A phenylalanine on a helix of the target, a YolD-like protein from Paenibacillus, lay at the heart of this site, surrounded by side chains from all three helices of a 94-residue minibinder. Every structure and change in binding described here came from a computer model's assessment of predicted interfaces, and none was measured.

Target sequence: MDNAHLDLIEQQAHQVSLNFRNRYRRPKPNLDQSDRDRIVDVLVESLGLHCTVHLRLYHEFEDCVVIGVIDKINPYTRLFLVDGEWFNIEDVIKATIET

Starting binder: PTFAEVIAELRRIIARRLGGSSPSIRRARRILNALLDDLVEEFEEFLESMRELERRPGVRPAESGEAIAQEHVDGLAEARRFIERAISEVLAAE

Folding the sequences together gives this model.
Amino acid sequence: MDNAHLDLIEQQAHQVSLNFRNRYRRPKPNLDQSDRDRIVDVLVESLGLHCTVHLRLYHEFEDCVVIGVIDKINPYTRLFLVDGEWFNIEDVIKATIET
Amino acid sequence: PTFAEVIAELRRIIARRLGGSSPSIRRARRILNALLDDLVEEFEEFLESMRELERRPGVRPAESGEAIAQEHVDGLAEARRFIERAISEVLAAE
Repeated sequence: MDNAHLDLIEQQAHQVSLNFRNRYRRPKPNLDQSDRDRIVDVLVESLGLHCTVHLRLYHEFEDCVVIGVIDKINPYTRLFLVDGEWFNIEDVIKATIET
Repeated sequence: PTFAEVIAELRRIIARRLGGSSPSIRRARRILNALLDDLVEEFEEFLESMRELERRPGVRPAESGEAIAQEHVDGLAEARRFIERAISEVLAAE
């Protein structure tokens, strides 16, 4: 077998590796400013009214869920506090108030 | 079977069928084992990400980590088909 054929096999092996990697990883959703503003509005409403929110957070393999009341928001670090734990506002991809 | 068990099986297949010393066989063996190394690295990155997530008490994954781990095992089917095909091509050309 010549080197050109082995080069092709090597390129195909690389593609199999990329297919495997991409099959189970999800890109971070591209939220526009309107979506970002709506998320912040929900966080601020929970802070002010002590209502429970449901937050969906991006994770590359599987989204995560945080449910609770926003106890603090730090606008400079972009972090918020729920049940003694700090989370990044930039990771929130969906926010709803519990009804 | 576990991810590690499937990988070990594939490494044994490569070692048995591509055990010769010709330059083409040695290169093919190296290519296929490098593929397996890449797949193991990807699975290890997944496991590390899931362990980090489990350390956070207020967070719940939307889906079970066991189901996603099984999906990684099932995803090895493409790699197995490719490895078997590549071995056959290399051996047919010798």

That phenylalanine was Phe20. The binder's second and third helices lay along the target helix carrying it, while the loop between them reached the target's strands around Val65 and Phe87.

The first variant changed binder valine 59 to leucine and alanine 62 to arginine, and predicted binding was stronger. In the loop, the longer leucine kept valine's contacts with target Cys64 and Phe87 and also reached Leu57. The arginine retained the backbone hydrogen bond to target Asp63, added a salt bridge to it and lay against Val65, despite the like charge of target Arg56 nearby. Either replacement could have helped, and both were kept.

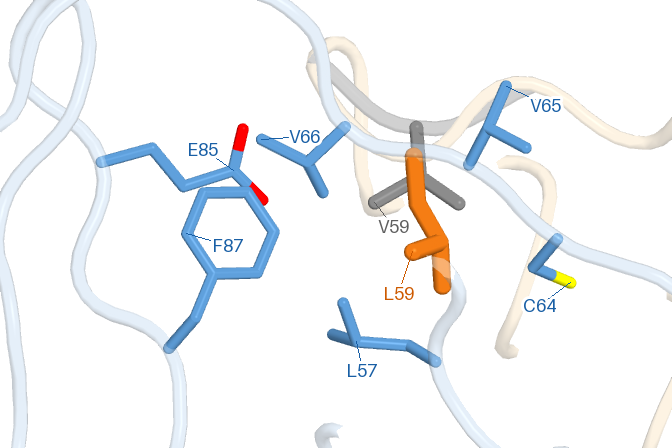
Binder valine 59 to leucine near target Leu57, Cys64 and Phe87, with the old side chain gray, the new one orange and target residues blue. These views use one predicted model apiece and draw its polar contacts as dashes; some don't hold up in repeat predictions, and the text doesn't count them.

Replacing glutamate 52 with arginine and histidine 72 with tyrosine weakened predicted binding relative to the best design so far. Position 52, in the second helix, had no lasting target contact either way, and in the third helix tyrosine met target Phe20 and Tyr24 just as histidine had. Elsewhere, binder Gly75 lost its backbone hydrogen bond to Tyr24, but the cause of the decline was unclear.

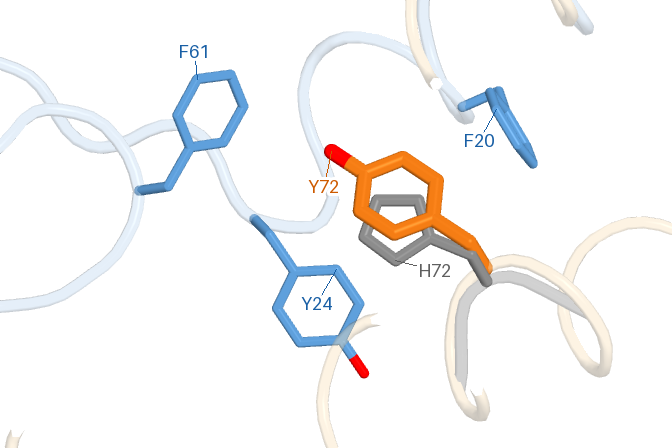
Binder histidine 72 to tyrosine, beside target Phe20, Tyr24 and Phe61.

The next variant repeated those replacements and added isoleucine 87 to alanine; predicted binding was again weaker. Position 87, in the third helix, made no consistent target contact before or after. Binder Glu78 lost its hydrogen bond to target Asn19, though the replaced residues' own contacts offered no explanation.

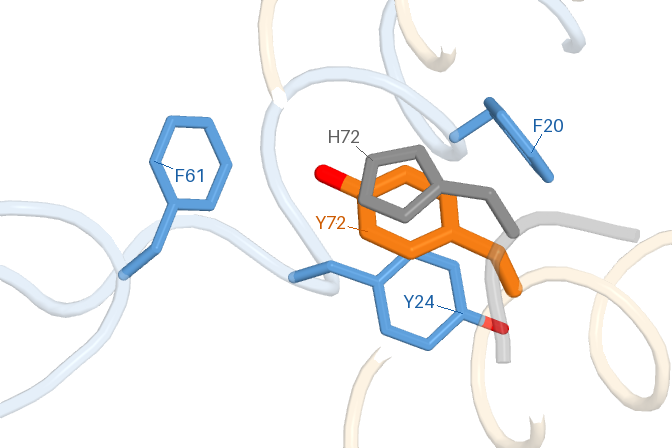
Binder histidine 72 to tyrosine, with target Phe20 and Tyr24.

Changing arginine 56 to leucine and glycine 58 to arginine in the loop gave weaker predicted binding. Leucine still touched target Glu85 but gave up the salt bridge to it and a hydrogen bond to the Trp86 backbone. Arg58 gained a salt bridge to target Asp83, while binder Arg62 lost its own to Asp63. The new charge pair apparently did not cover the losses.

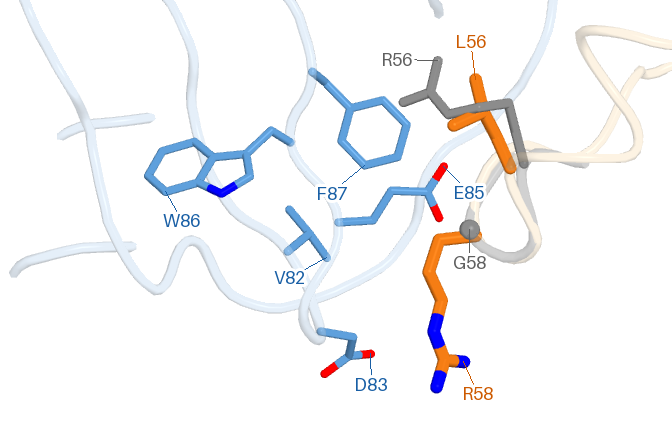
Binder glycine 58 to arginine and arginine 56 to leucine, near target Asp83, Glu85 and Trp86.

Glutamate 41 to arginine, methionine 50 to alanine and histidine 72 to tyrosine together strengthened predicted binding. In the second helix, position 41 stayed clear of the target, and position 50 only grazed it. Tyr72 again met target Phe20 and Tyr24, and binder Phe46 gained contact with target Glu62. Since tyrosine had also appeared in the weaker variants, it could not take the credit alone. All three were carried forward.

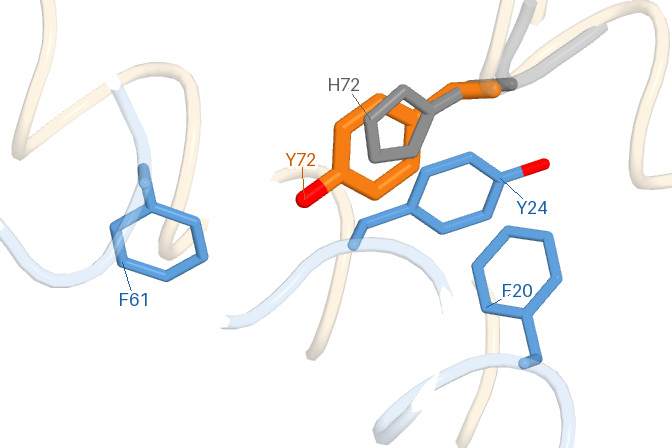
Binder histidine 72 to tyrosine, shown against target Phe20, Tyr24 and Phe61.

With phenylalanine 3 to asparagine, proline 61 to serine and isoleucine 68 to valine, predicted binding became weaker. The first helix lost its aromatic contact with target Phe20, as did binder Leu76 its nonpolar one, and the shorter valine in the third helix no longer reached target Glu62. In the loop, serine hydrogen-bonded to Glu62 where proline had rested against it, probably too little to offset the lost packing.

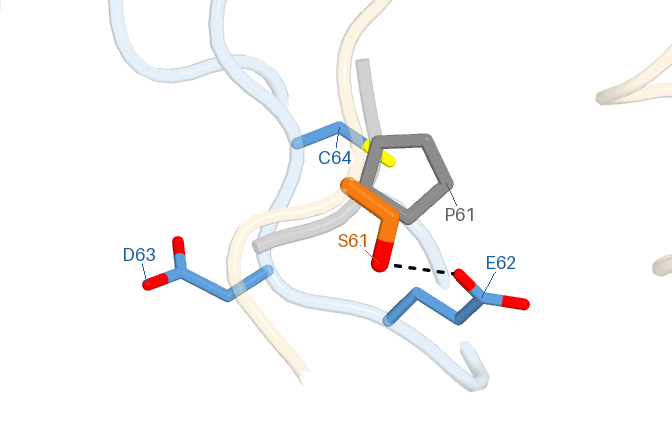
Binder proline 61 to serine, near target Glu62 and Asp63.

Predicted binding was much weaker after arginine 60 to lysine and arginine 62 to tyrosine. Lysine preserved the backbone hydrogen bond with target Val65. Tyrosine lay against target Arg56 and Asp63 but, being neutral, could not keep the Asp63 salt bridge, and it lost contact with Val65. That made position 62 the likelier cause.

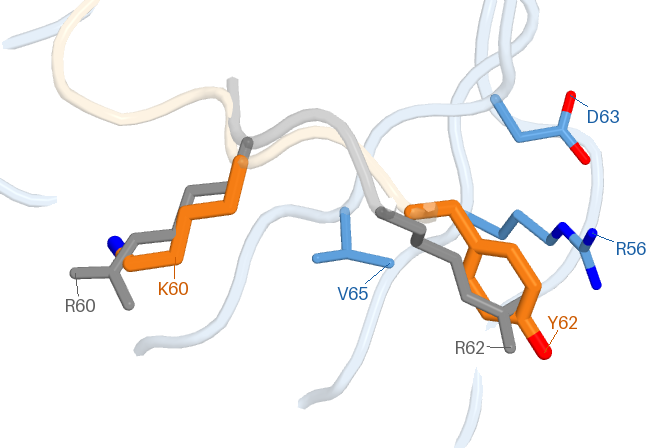
Binder arginine 62 to tyrosine and arginine 60 to lysine, with target Arg56, Asp63 and Val65.

A variant with proline 61 to histidine and glycine 75 to proline had weaker predicted binding. Histidine kept the contact with target Glu62, and Pro75 pressed against Phe20, Arg23 and Tyr24, which glycine had only brushed. However, proline lacks the backbone NH that a helix needs, so strain in the third helix may have outweighed the closer fit.

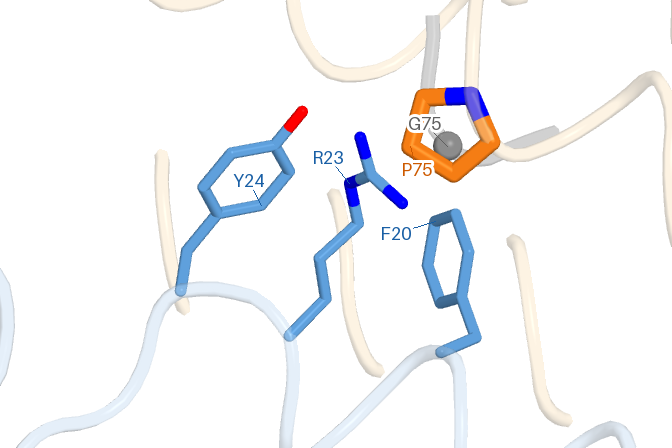
Binder glycine 75 to proline, facing target Phe20, Arg23 and Tyr24.

Leucine 59 to phenylalanine with arginine 60 to methionine made predicted binding far weaker. The aromatic ring kept only target Cys64, losing Leu57 and Phe87. Backbone hydrogen bonds from position 60 to Val65 and from Gly58 to target Glu85 also vanished. Perhaps the ring was too bulky and lifted the loop off the strands.

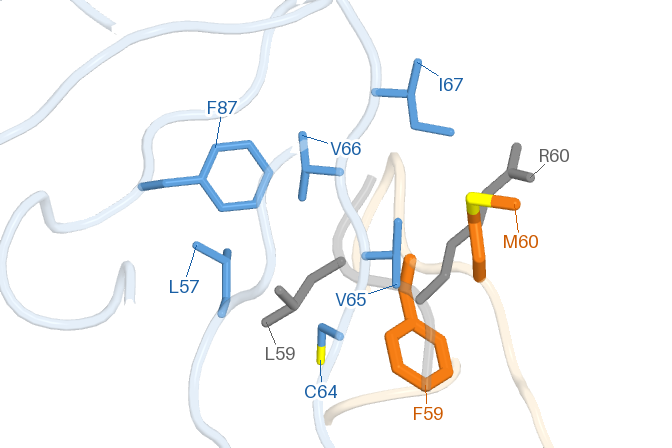
Binder leucine 59 to phenylalanine and arginine 60 to methionine, among target Leu57, Cys64, Val65 and Phe87.

Turning isoleucine 68 to proline and tyrosine 72 to phenylalanine weakened predicted binding. Phenylalanine retained target Phe20 and Tyr24, whereas proline lost isoleucine's contact with Glu62 and may have disturbed the third helix. The cost of removing tyrosine's hydroxyl could not be separated out.

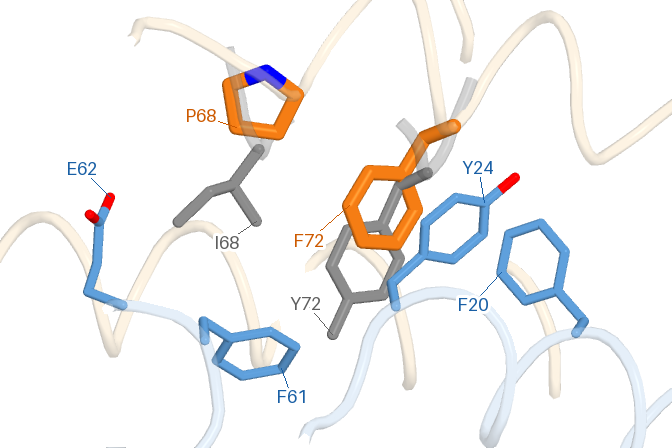
Binder tyrosine 72 to phenylalanine and isoleucine 68 to proline, near target Phe20, Tyr24 and Glu62.

When glutamate 42 went to histidine and alanine 79 to leucine, predicted binding was considerably weaker. In the second helix, Glu42 had formed salt bridges with target Arg21 and Arg25; histidine lost these and hydrogen-bonded to Ser17 instead. Leucine, in the third helix, only skimmed target Val16, as alanine had. The missing negative charge seemed the more likely cause.

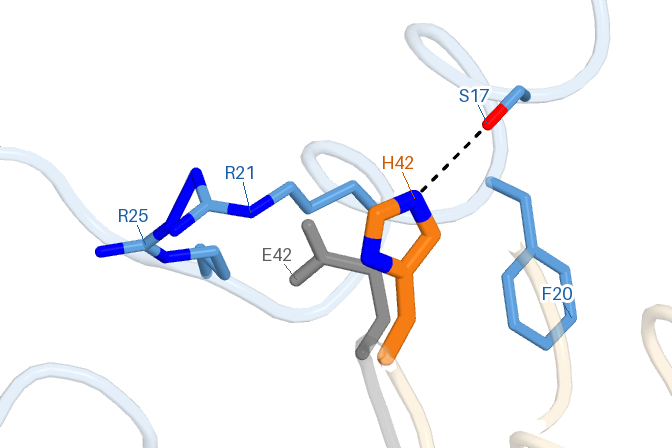
Binder glutamate 42 to histidine, with target Ser17, Arg21 and Arg25.

Combining glutamate 42 to histidine with leucine 35 to tyrosine and phenylalanine 82 to leucine also left predicted binding much weaker. The same salt bridges disappeared. Tyr35 in the second helix merely matched leucine's contacts with target Ala13, Val16 and Ser17, while the smaller Leu82 in the third lost Ile9 and Gln12. The recurrence pointed toward position 42 without isolating it.

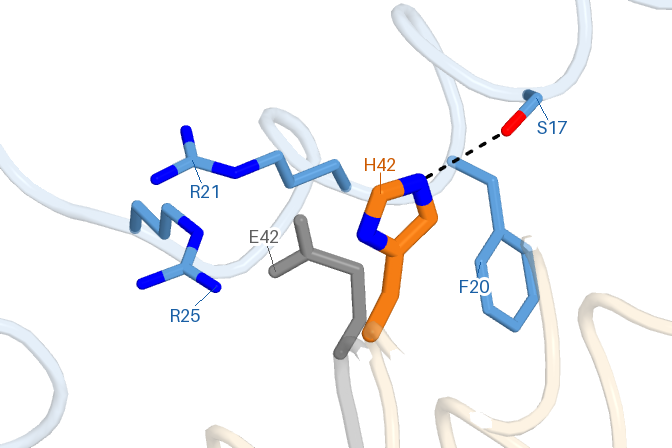
Binder glutamate 42 to histidine, beside target Phe20, Arg21 and Arg25.

Serine 24 to glycine and arginine 62 to methionine produced weaker predicted binding. In the second helix, glycine lost serine's hydrogen bond to the backbone of target Met1. Methionine preserved contact with Asp63 and Val65 but not the salt bridge, suggesting that length alone might not substitute for charge.

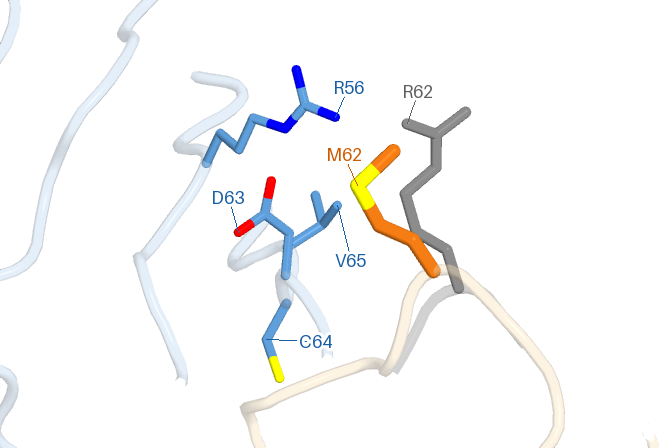
Binder arginine 62 to methionine, near target Arg56, Asp63 and Val65.

Predicted binding became far weaker with glycine 58 to lysine and arginine 62 to alanine. Lysine gained a salt bridge to target Asp83 and touched Glu85 and Phe87, but alanine surrendered the Asp63 salt bridge and the Val65 contact. Once again, pairing with Asp83 did not appear to compensate.

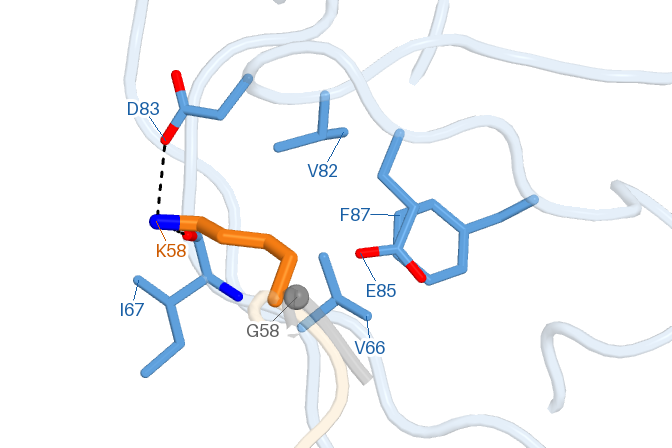
Binder glycine 58 to lysine, with target Asp83, Glu85 and Phe87.

Replacing serine 24 with arginine and proline 61 with glycine weakened predicted binding. Arginine lay against target Met1 and Leu6 but lost serine's hydrogen bond, and binder Arg27 lost its bond to target Asn3. Glycine scarcely reached Glu62 and may have loosened the loop.

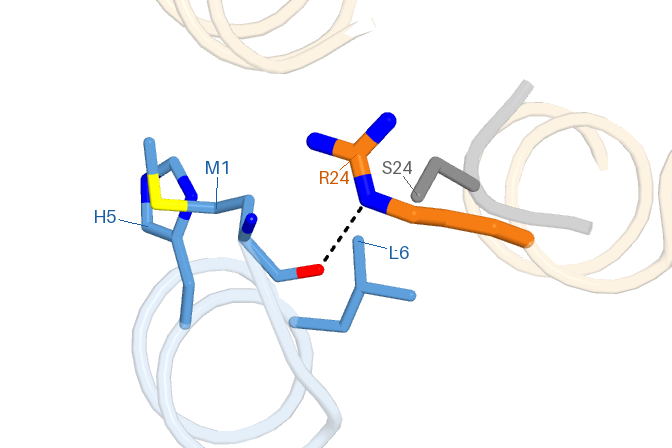
Binder serine 24 to arginine, near target Met1, His5 and Leu6.

Glycine 58 to valine with isoleucine 68 to arginine gave stronger predicted binding. Valine kept the backbone hydrogen bond to target Glu85 and nestled among Val66, Val82, Asp83 and Phe87, a largely nonpolar patch plausibly suited to a compact side chain. Arginine exchanged contact with Glu62 for hydrogen bonds to the backbones of target Tyr24 and Phe61. Both were kept despite binder Arg56 losing its hold on Trp86 and Phe87, though their separate contributions remained unknown.

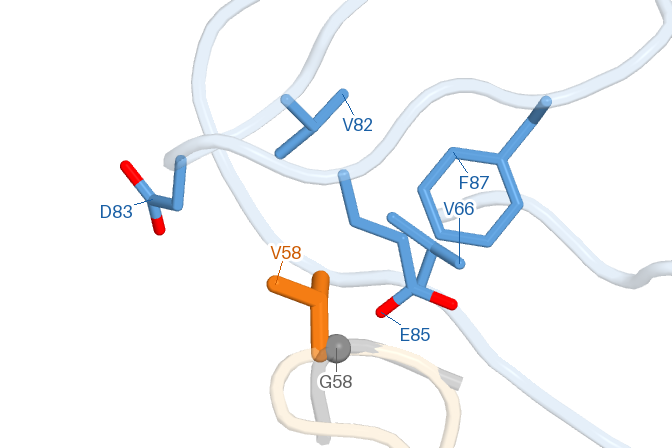
Binder glycine 58 to valine, among target Val66, Val82, Asp83, Glu85 and Phe87.

This variant was the best overall, with a confidently modelled interface and far stronger predicted binding than the start. It carried Arg41, Ala50, Val58, Leu59, Arg62, Arg68 and Tyr72.

Final binder: PTFAEVIAELRRIIARRLGGSSPSIRRARRILNALLDDLVREFEEFLESARELERRPVLRPRESGEARAQEYVDGLAEARRFIERAISEVLAAE

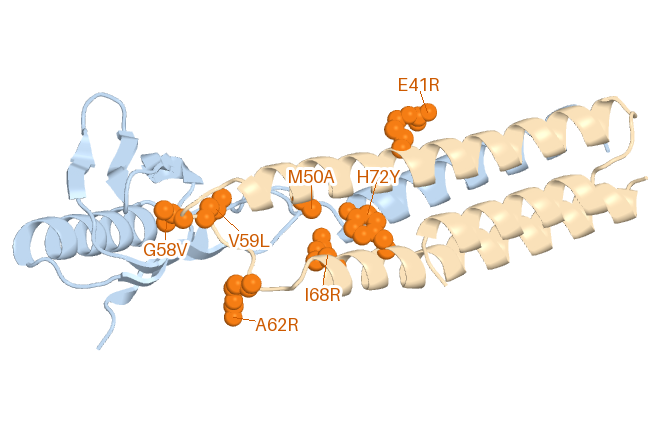
The final complex, with the target pale blue, the binder pale orange and side chains that differ from the start as orange spheres.

Along the target's helix, the predictions favored covering Phe20 and Tyr24 with nonpolar and aromatic side chains such as binder Phe3, Leu39, Tyr72 and Leu76, with Phe82 reaching toward target Ile9. They favored an acidic residue at binder position 42, facing the target's arginines, and a small hydrogen-bonding one at 24. At the strands, they favored aliphatic side chains at 58 and 59, proline at 61, arginines at 56, 62 and 68, and intact backbone bonds to target Asp63, Val65 and Glu85. With the caveat that replacements always came in groups, they argued against an aromatic ring at 59, prolines in the third helix, and giving up existing salt bridges for a new one to Asp83.